# Fitting a minibinder to ribosome-binding factor A

A small protein that sits on a mixed surface has to solve two chemical problems at once. It must cover oily side chains closely enough to exclude water, and it must give nearby polar groups partners as good as the water they lose. The site on ribosome-binding factor A from Bacteroidota is such a surface, with methionines and phenylalanines among histidines, serines and charged residues.

The target sequence: MEESKRQKQVARLIQEEMTTLFQREGLSIVQGGMVSISKVAITPDLLEARIYLSFFKIEDPKALLAGIKEKTGELRGALGNKLRNQLRRIPELQFFLDDTLDHVQHMDDLFKRIKDNS

The starting binder, a helical protein of 86 residues: SKLRRILESWKGYNPNLEKQSFKALDEFEEVGGNKEDTEILLEVLASVEKAFKKKGYDKANMVLYAQNTFIFFANEIIKKKRKQQQ

Backbone model:
């Protein structure tokens, strides 16, 4: 089922602010790897935001995801402080891996070219 | 440069990533990023665009992701070039 106009508006707002927050909290570059938000989806009732994370060169993806999930309350609080004048209610945050791996293999090949060039 | 034109086309999405992207490009040029290094950066950005188009993800999502990716890869090249100059 296609998202409503309001769902899309809230999702864009959350993605923009969560991207900034990840940089500020040191969650965009972790242990020499890259963490990015590839998509944010909001539920029809606007109560839950599903944040999809794409990892590159992360040694233990499950451990990193679990660590981010442990920060959910802190991240939601920071999001609320930033967006309180734009949203009546800040949705609960849920984090998932986005396995859009088609370009990740190509990026891995390019990363190896950086490391192997002399 | 092609890279600068691409980064200019992504203005207006996220001020922090925008600023960091141009800073990374300036440093990349300062450390002597060459044609081969530039081609790697162009290829990674094209790969991101292709992947996001295939998935049907929003352009704003693609730009934010691509800016993050550019910063990551450019900094790896910068790191390598500076290590070679020691």
């Amino acid at each position: 089922m296609e998202e409503s106009k309001r769902q899309k508006q809230v999702a864009r707002l959350i993605q923009e602010e969560m991207t900034t927050l990840f940089q500020r909290e040191g969650l965009s570059i972790v242990q020499g790897g890259m963490v990015s938000i590839s998509k944010v989806a909001i539920t029809p009732d606007l109560l839950e935001a599903r944040i999809y994370l794409s990892f590159f060169k992360i040694e233990d993806p499950k451990a990193l995801l679990a660590g981010i999930k442990e920060k959910t309350g802190e991240l939601r609080g920071a999001l609320g402080n930033k967006l309180r004048n734009q949203l009546r209610r800040i949705p609960e945050l849920q984090f998932f891996l986005d396995d859009t791996l088609d370009h990740v293999q190509h990026m891995d090949d390019l990363f190896k070219r950086i490391k192997d060039n002399s | 440069s092609k890279l600068r034109r691409i980064l200019e086309s992504w203005k207006g999405y996220n001020p922090n990533l925008e600023k960091q992207s141009f800073k990374a490009l300036d440093e990349f040029e300062e450390v002597g990023g060459n044609k081969e290094d530039t081609e790697i950066l162009l290829e990674v950005l094209a790969s991101v665009e292709k992947a996001f188009k295939k998935k049907g993800y929003d352009k704003a999502n693609m730009v934010l992701y691509a800016q993050n990716t550019f910063i990551f890869f450019a900094n790896e090249i910068i790191k390598k070039k500076r290590k070679q100059q020691q």

All structures here are computed, and every change in binding reflects a model's assessment of the interface rather than a measurement. Each mutant is built on the best design so far, called the reference, and replaces it only if predicted to be better. Residues belong to the binder unless marked as the target's.

## Phenylalanine at 44

What is the predicted consequence of phenylalanine in place of Val44 for target engagement? Probably weaker engagement. From the third helix, both side chains rest against target Met107 and Leu110, so the ring finds no new partner. Hydrogen bonds from Glu36 and Asn61 disappear, which suggests that the extra bulk disturbs the fit.

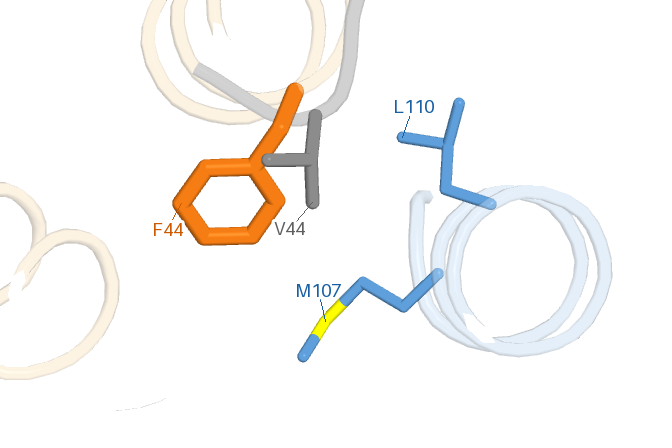
Phenylalanine (orange) in place of Val44 (gray), beside target Met107 and Leu110 (blue). Each close-up shows one of several predicted models, with close polar atoms joined by dashes; the discussion ignores those that don't recur across predictions.

## Aspartate at 57, leucine at 65, serine at 84

How would aspartate in place of Tyr57, leucine in place of Tyr65 and serine in place of Gln84 change the interaction? In the model, they likely wouldn't. Loop residue 57 gives up its hydrogen bond to target Asp98. Leu65 cannot make tyrosine's bonds to target Ser54 and His103, but it finds target Thr100 and Leu101. Gln84 is only a marginal contact to begin with. New polar contacts elsewhere may offset the losses.

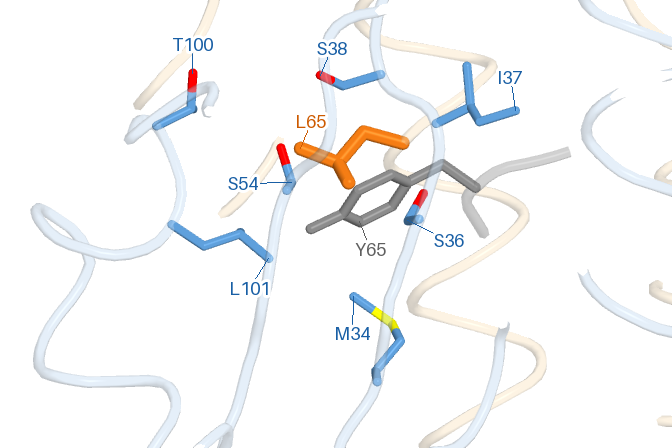
Leucine in place of Tyr65, with target Ser38, Ser54, Thr100 and Leu101.

## Alanine at 69

Would the mutant with alanine in place of Thr69 bind better or worse than the reference? Neither; the prediction is about the same. Alanine still meets target Met34 from the fourth helix, so threonine's hydroxyl appears dispensable.

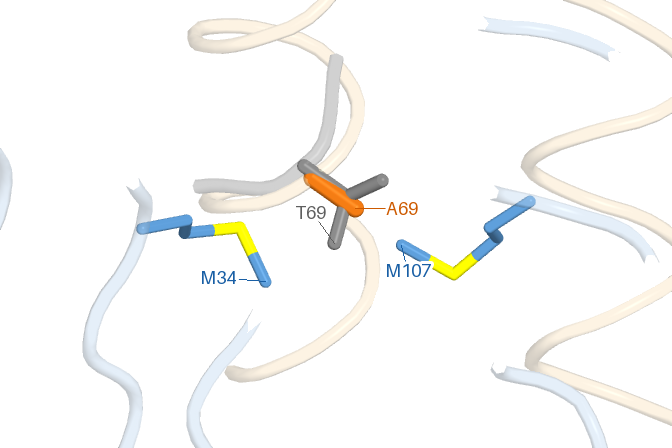
Alanine in place of Thr69, near target Met34 and Met107.

## Glutamate at 55, tyrosine at 72, tryptophan at 73

What should we expect from glutamate in place of Lys55, tyrosine in place of Phe72 and tryptophan in place of Phe73? Much weaker predicted engagement, with no reliable placement of the binder. In the reference, Lys55 touches target Thr100, while the neighboring phenylalanines cover an oily patch around target Phe56 and Phe111. Larger, more polar rings may not fit there, though the charge reversal could also contribute.

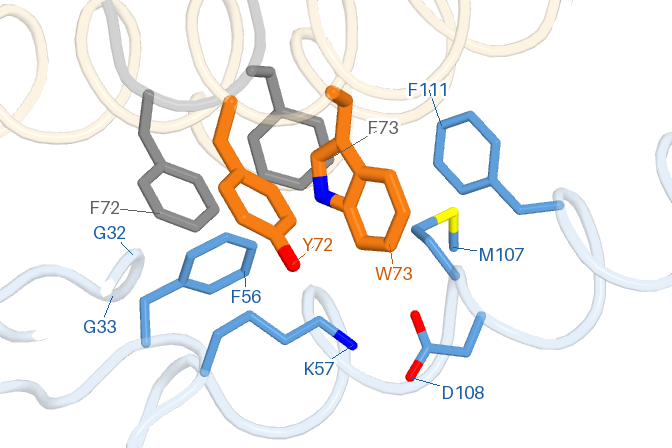
Tyrosine in place of Phe72 and tryptophan in place of Phe73, near target Phe56, Met107 and Phe111.

## Aspartate at 47, histidine at 48, methionine at 57

How would aspartate in place of Ser47, histidine in place of Val48 and methionine in place of Tyr57 alter the interaction? They are predicted to weaken it. Asp47 gains a hydrogen bond to target His106, and residue 48 remains a glancing contact. Met57 loses tyrosine's hold on target Lys39 and Asp98. The previous mutant lacking Tyr57 holds level, however, so the cost may lie in crowding polar groups into the third helix's contact face.

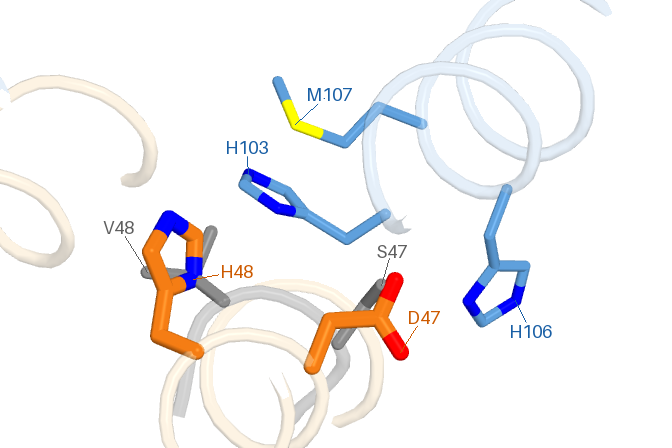
Aspartate in place of Ser47 and histidine in place of Val48, with target His103, His106 and Met107.

## Leucine at 36 and 40, methionine at 72

Would leucine in place of both Glu36 and Ile40, with methionine in place of Phe72, bind better or worse? Worse than the reference, by prediction. Leu36 cannot hydrogen-bond to target Asn117, and Leu40 slips off target Arg113. Met72 keeps target Phe56 and Phe111 but leaves Ile29, Gly32 and Met34 of the target, perhaps because a thin chain covers less than a flat ring. Any of these losses could matter.

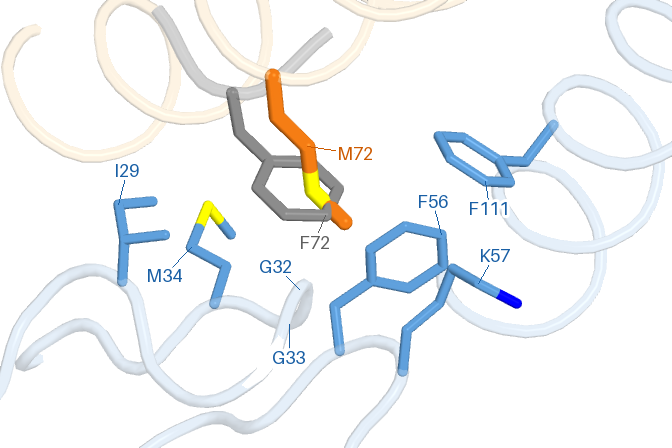
Methionine in place of Phe72, among target Ile29, Gly33, Met34, Phe56 and Phe111.

## Proline at 55, arginine at 61, glutamate at 73

What follows for engagement from proline in place of Lys55, arginine in place of Asn61 and glutamate in place of Phe73? A steep predicted drop, and the model cannot settle on a complex. Each substitution is a plausible cause. Proline strains a helix, arginine is long for the spot where Asn61 bonds to target Gln15 and Ser38, and glutamate brings a charge to the oily patch.

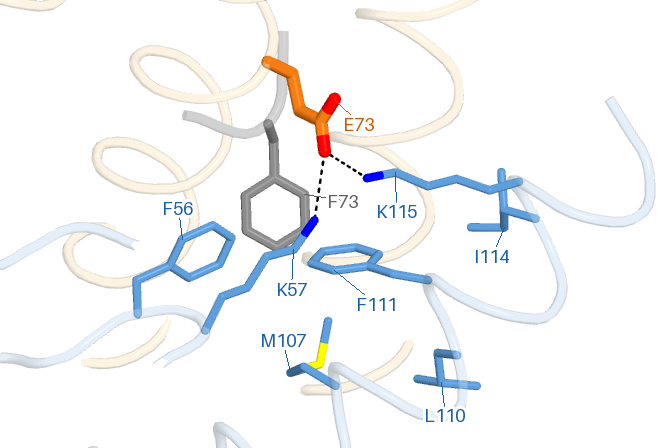
Glutamate in place of Phe73, near target Phe56, Met107, Leu110 and Phe111.

## Phenylalanine at 64, isoleucine at 80, lysine at 82

How would phenylalanine in place of Leu64, isoleucine in place of Lys80 and lysine in place of Arg82 affect the interaction? The model expects little change. Phe64 stays on target Gln15 and also reaches target Glu16. Ile80 trades lysine's hydrogen bonds to the target backbone for packing against target Ile114, Lys115 and Ser118, apparently a fair exchange. Neither residue at 82 makes lasting contact.

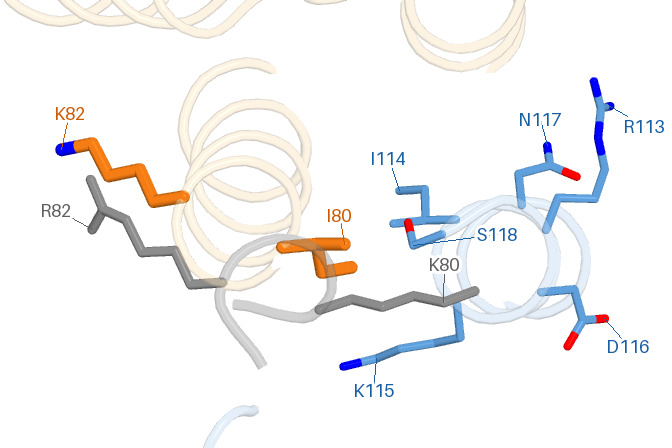
Isoleucine in place of Lys80 and lysine in place of Arg82, near target residues Arg113 to Ser118.

## Lysine at 77

Would lysine in place of Ile77 make the binder better or worse than the reference? Better, according to the model. Isoleucine simply leans on target Ile114. Lysine keeps that contact and adds hydrogen bonds to the backbone of target Ile114 and Asn117. Carbonyls at the end of a helix often lack partners, so an amine plausibly suits this spot. Asn34 and Asp37 also pick up target Asn117, and this mutant becomes the reference.

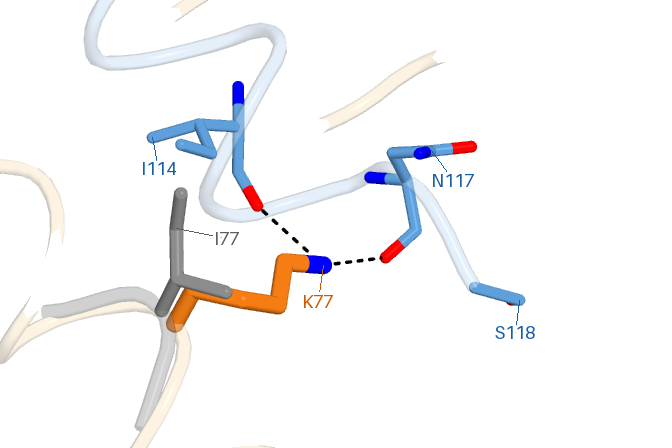
Lysine in place of Ile77, with target Ile114, Asn117 and Ser118.

## Threonine at 61, leucine at 68, valine at 73

What is the likely consequence of threonine in place of Asn61, leucine in place of Asn68 and valine in place of Phe73? Far weaker predicted engagement, with no trustworthy binding geometry. Leucine cannot reproduce Asn68's hydrogen bonds to target Val35 and Ser36, and valine is much smaller than the ring it replaces. Threonine alters another hydrogen-bonding site, so the effects cannot be separated.

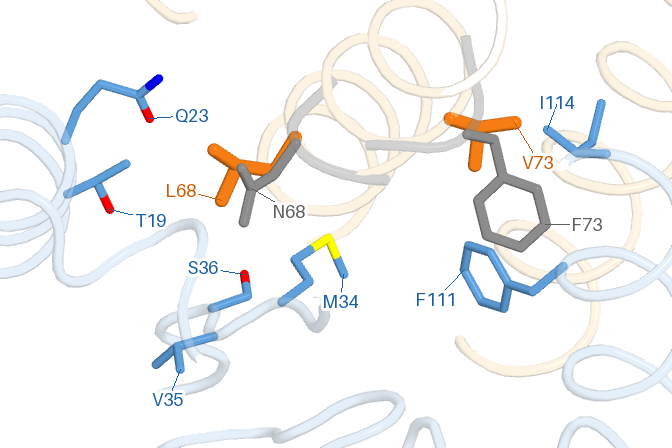
Leucine in place of Asn68 and valine in place of Phe73, with target Met34, Val35, Ser36 and Phe111.

## Valine at 40, serine at 51 and 55

How would valine in place of Ile40, with serine in place of both Ala51 and Lys55, change the interaction? The computed interaction stays about level. Valine keeps target Leu110, Arg113 and Ile114. Ser51 gains a hydrogen bond to the backbone of target His103, while Ser55 loses lysine's bond to target Thr100, and the two may cancel.

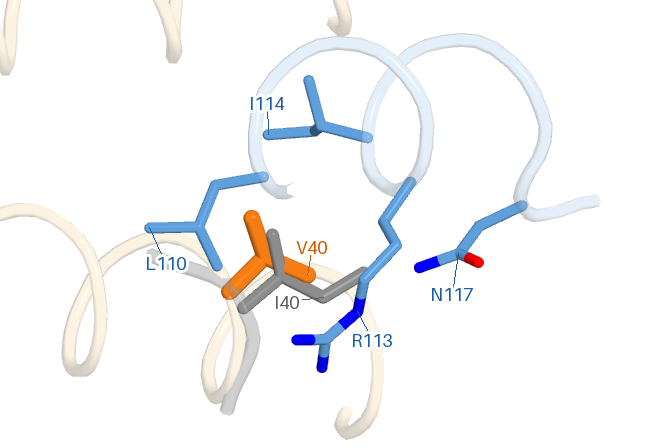
Valine in place of Ile40, beside target Leu110, Arg113 and Ile114.

## Lysine at 41

Would the mutant with lysine in place of Leu41 bind better or worse? It is predicted to bind worse. Leucine sits against target Ile114, whereas lysine makes no lasting contact, and Lys77 loses its bond to that target residue's backbone. Position 41 seems to serve as nonpolar cover, a job that a charged side chain does poorly.

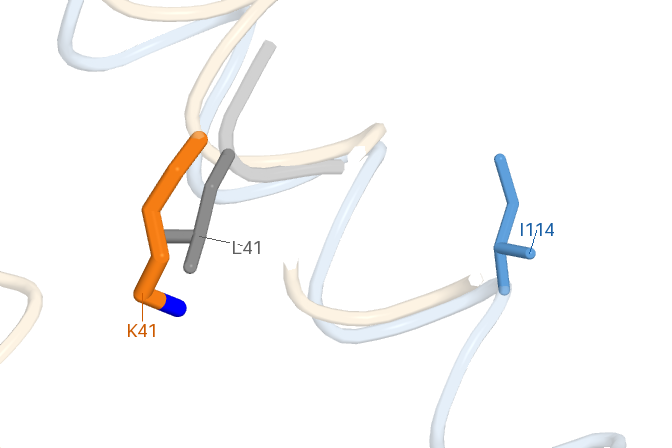
Lysine in place of Leu41, near target Ile114.

## Lysine at 61

What does lysine in place of Asn61 mean for engagement? The model points to weaker engagement. Lysine forms a salt bridge with target Asp98 but abandons target Gln15 and Ser38, and contacts shift elsewhere too. A long side chain may seat the binder less well here, at a cost that an ion pair does not repay.

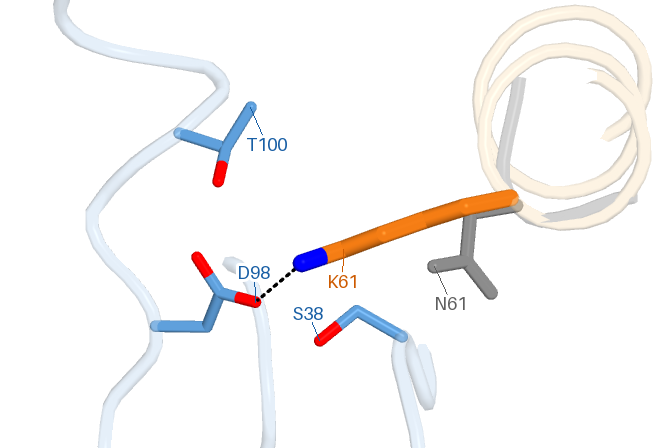
Lysine in place of Asn61, with the old binder laid onto the new pose, near target Ser38, Asp98 and Thr100.

## Leucine at 73

How would leucine in place of Phe73 change the interaction? It is predicted to weaken it sharply. Leucine touches target Phe111 and Ile114 but no longer reaches Phe56, Met107 or Leu110 of the target. Being oily is apparently not enough, and the ring's size and shape seem to matter. This lone substitution also makes position 73 a likely contributor to the earlier collapses, all of which alter it.

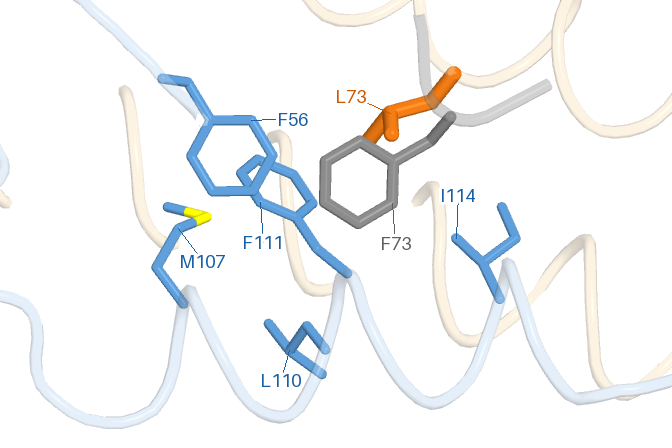
Leucine in place of Phe73, among target Phe56, Met107, Leu110, Phe111 and Ile114.

## Tyrosine at 34, serine at 61, asparagine at 64

Would tyrosine in place of Asn34, serine in place of Asn61 and asparagine in place of Leu64 bind better or worse? Better than the reference, the model predicts. Tyr34, in a loop, swaps a bond to target Asn117 for packing on target Ser118. The compact Ser61 lets go of target Ser38 but keeps its bond to target Gln15. Asn64 adds a hydrogen bond to target Thr19, which may suit this polar stretch better than leucine does. No substitution can claim the gain alone, and all three enter the reference.

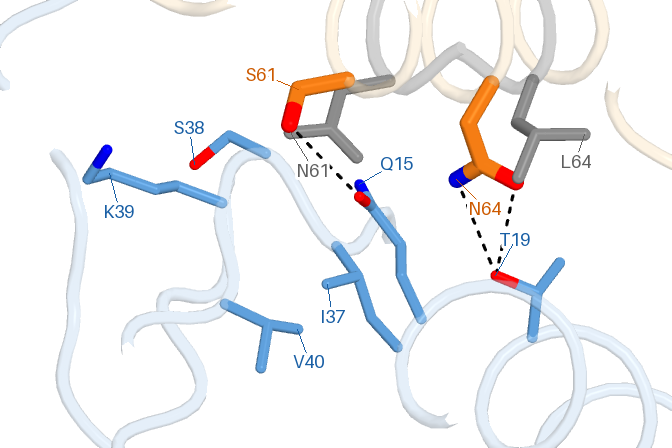
Serine in place of Asn61 and asparagine in place of Leu64, with target Gln15, Thr19, Ile37 and Ser38.

## Isoleucine at 80

What is the consequence of isoleucine in place of Lys80, this time alone? Probably no change in predicted engagement. Hydrogen bonds to target Lys115 and Ser118 vanish, while packing on target Lys115 remains. Such bonds at the rim compete with water and may be worth little.

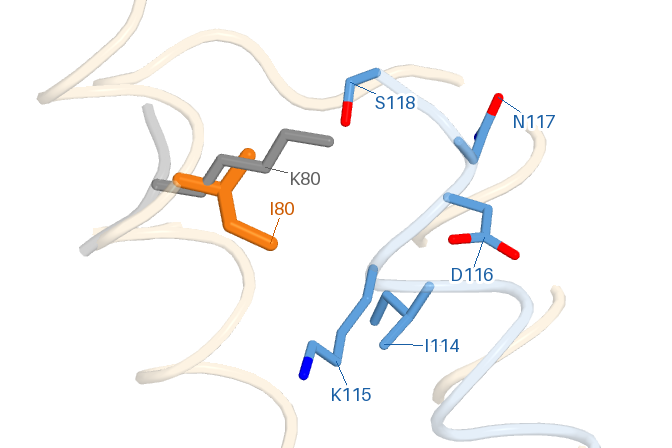
Isoleucine in place of Lys80, near target Lys115 and Ser118.

## Aspartate at 34, valine at 69, isoleucine at 77

How would aspartate in place of Tyr34, valine in place of Thr69 and isoleucine in place of Lys77 change the interaction? By the model's estimate, hardly at all. Asp34 only grazes target Asn117, and Val69 keeps target Met34 and Met107. Ile77 forfeits the backbone hydrogen bonds that accompany lysine's earlier gain. The contacts do not clearly explain why no penalty follows, though new packing by Ser47, Tyr57 and Tyr65 might compensate.

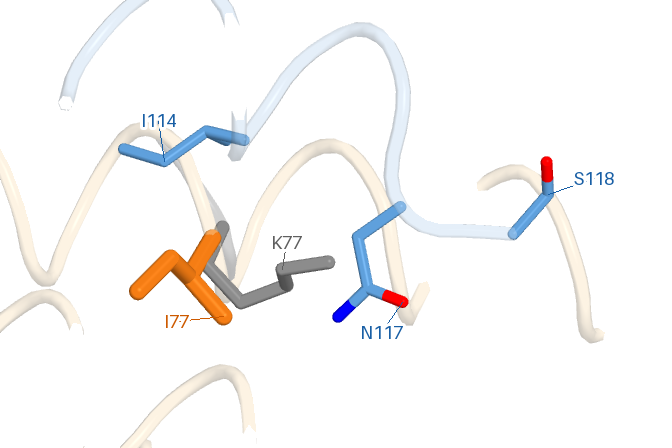
Isoleucine in place of Lys77, with target Ile114, Asn117 and Ser118.

## Lysine at 5

Would lysine in place of Arg5 bind better or worse than the reference? Neither, as modelled. This position in the first helix makes no steady contact with either side chain, and the positive charge is preserved.

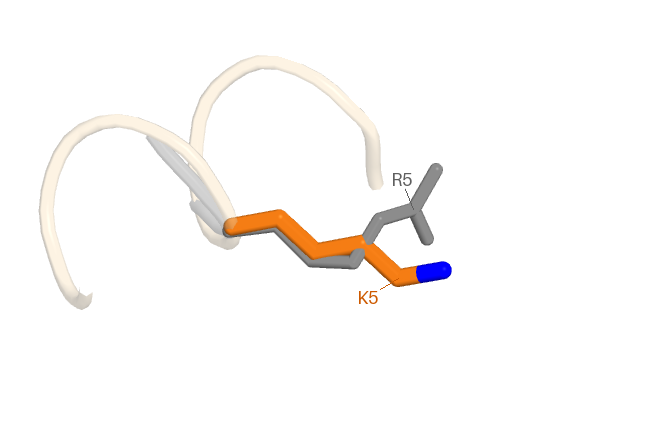
Lysine in place of Arg5, with no target residue close enough to draw.

## Aspartate at 34, leucine at 47, isoleucine at 80

What should aspartate in place of Tyr34, leucine in place of Ser47 and isoleucine in place of Lys80 do to engagement? Probably strengthen it, the model says. Where serine only brushes the target's histidines, Leu47 lies against target His103, His106 and Met107. Asp34 hydrogen-bonds to target Asn117, and Ile80 retains packing on target Lys115. Both of those have appeared in neutral mutants, so leucine filling a gap is the likeliest explanation, although it is never tested alone. All three are kept.

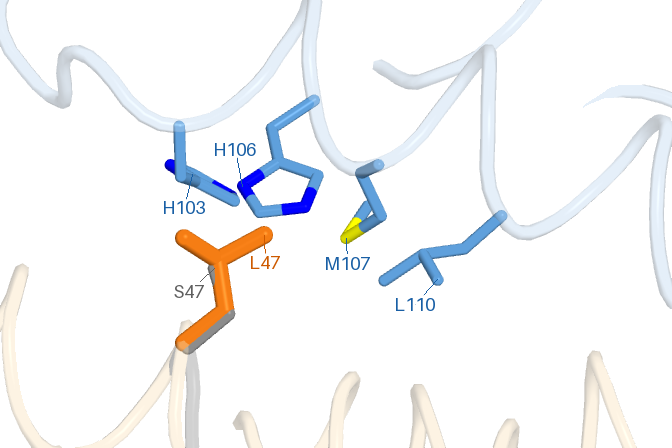
Leucine in place of Ser47, with target His103, His106, Met107 and Leu110.

## The resulting design

That mutant is the best overall, with a confidently modelled interface and far better predicted binding than the start. It carries Asp34, Leu47, Ser61, Asn64, Lys77 and Ile80.

Its sequence: SKLRRILESWKGYNPNLEKQSFKALDEFEEVGGDKEDTEILLEVLALVEKAFKKKGYDKASMVNYAQNTFIFFANEKIKIKRKQQQ

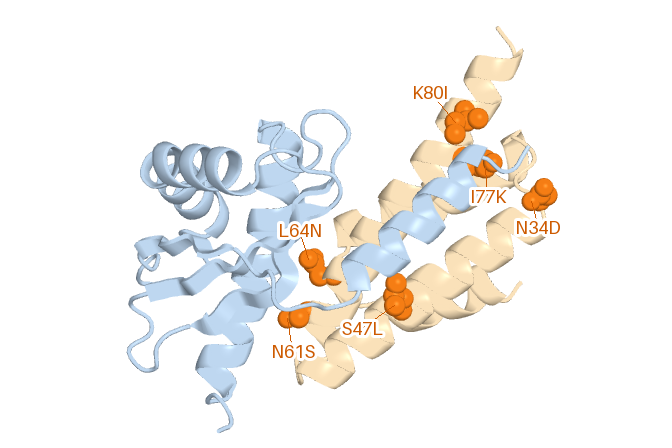
The whole final complex, with the target pale blue, the binder pale orange and side chains that differ from the start as orange spheres.

## What this target wants

The predictions favor a closely fitted nonpolar core. Phe73 has the clearest support, covering target Phe56, Met107, Leu110 and Phe111, with Phe72 spreading over the adjoining surface. Along the target's last helix, they favor aliphatic side chains: isoleucine or valine at 40, leucine at 41, valine at 44 and probably leucine at 47.

Around that core, they favor polar groups that reach a partner comfortably. These include a short side chain at 61, asparagine at 64 beside target Thr19, and lysine at 77 for the exposed backbone, although lysine's advantage depends on context. Positions 5, 69 and 80 tolerate the substitutions tried.

The changes to avoid, on these predictions, are replacing Phe73, putting a bulky ring at 44, placing a charge at 41 and stretching residue 61 toward a salt bridge at the expense of its nearer partners.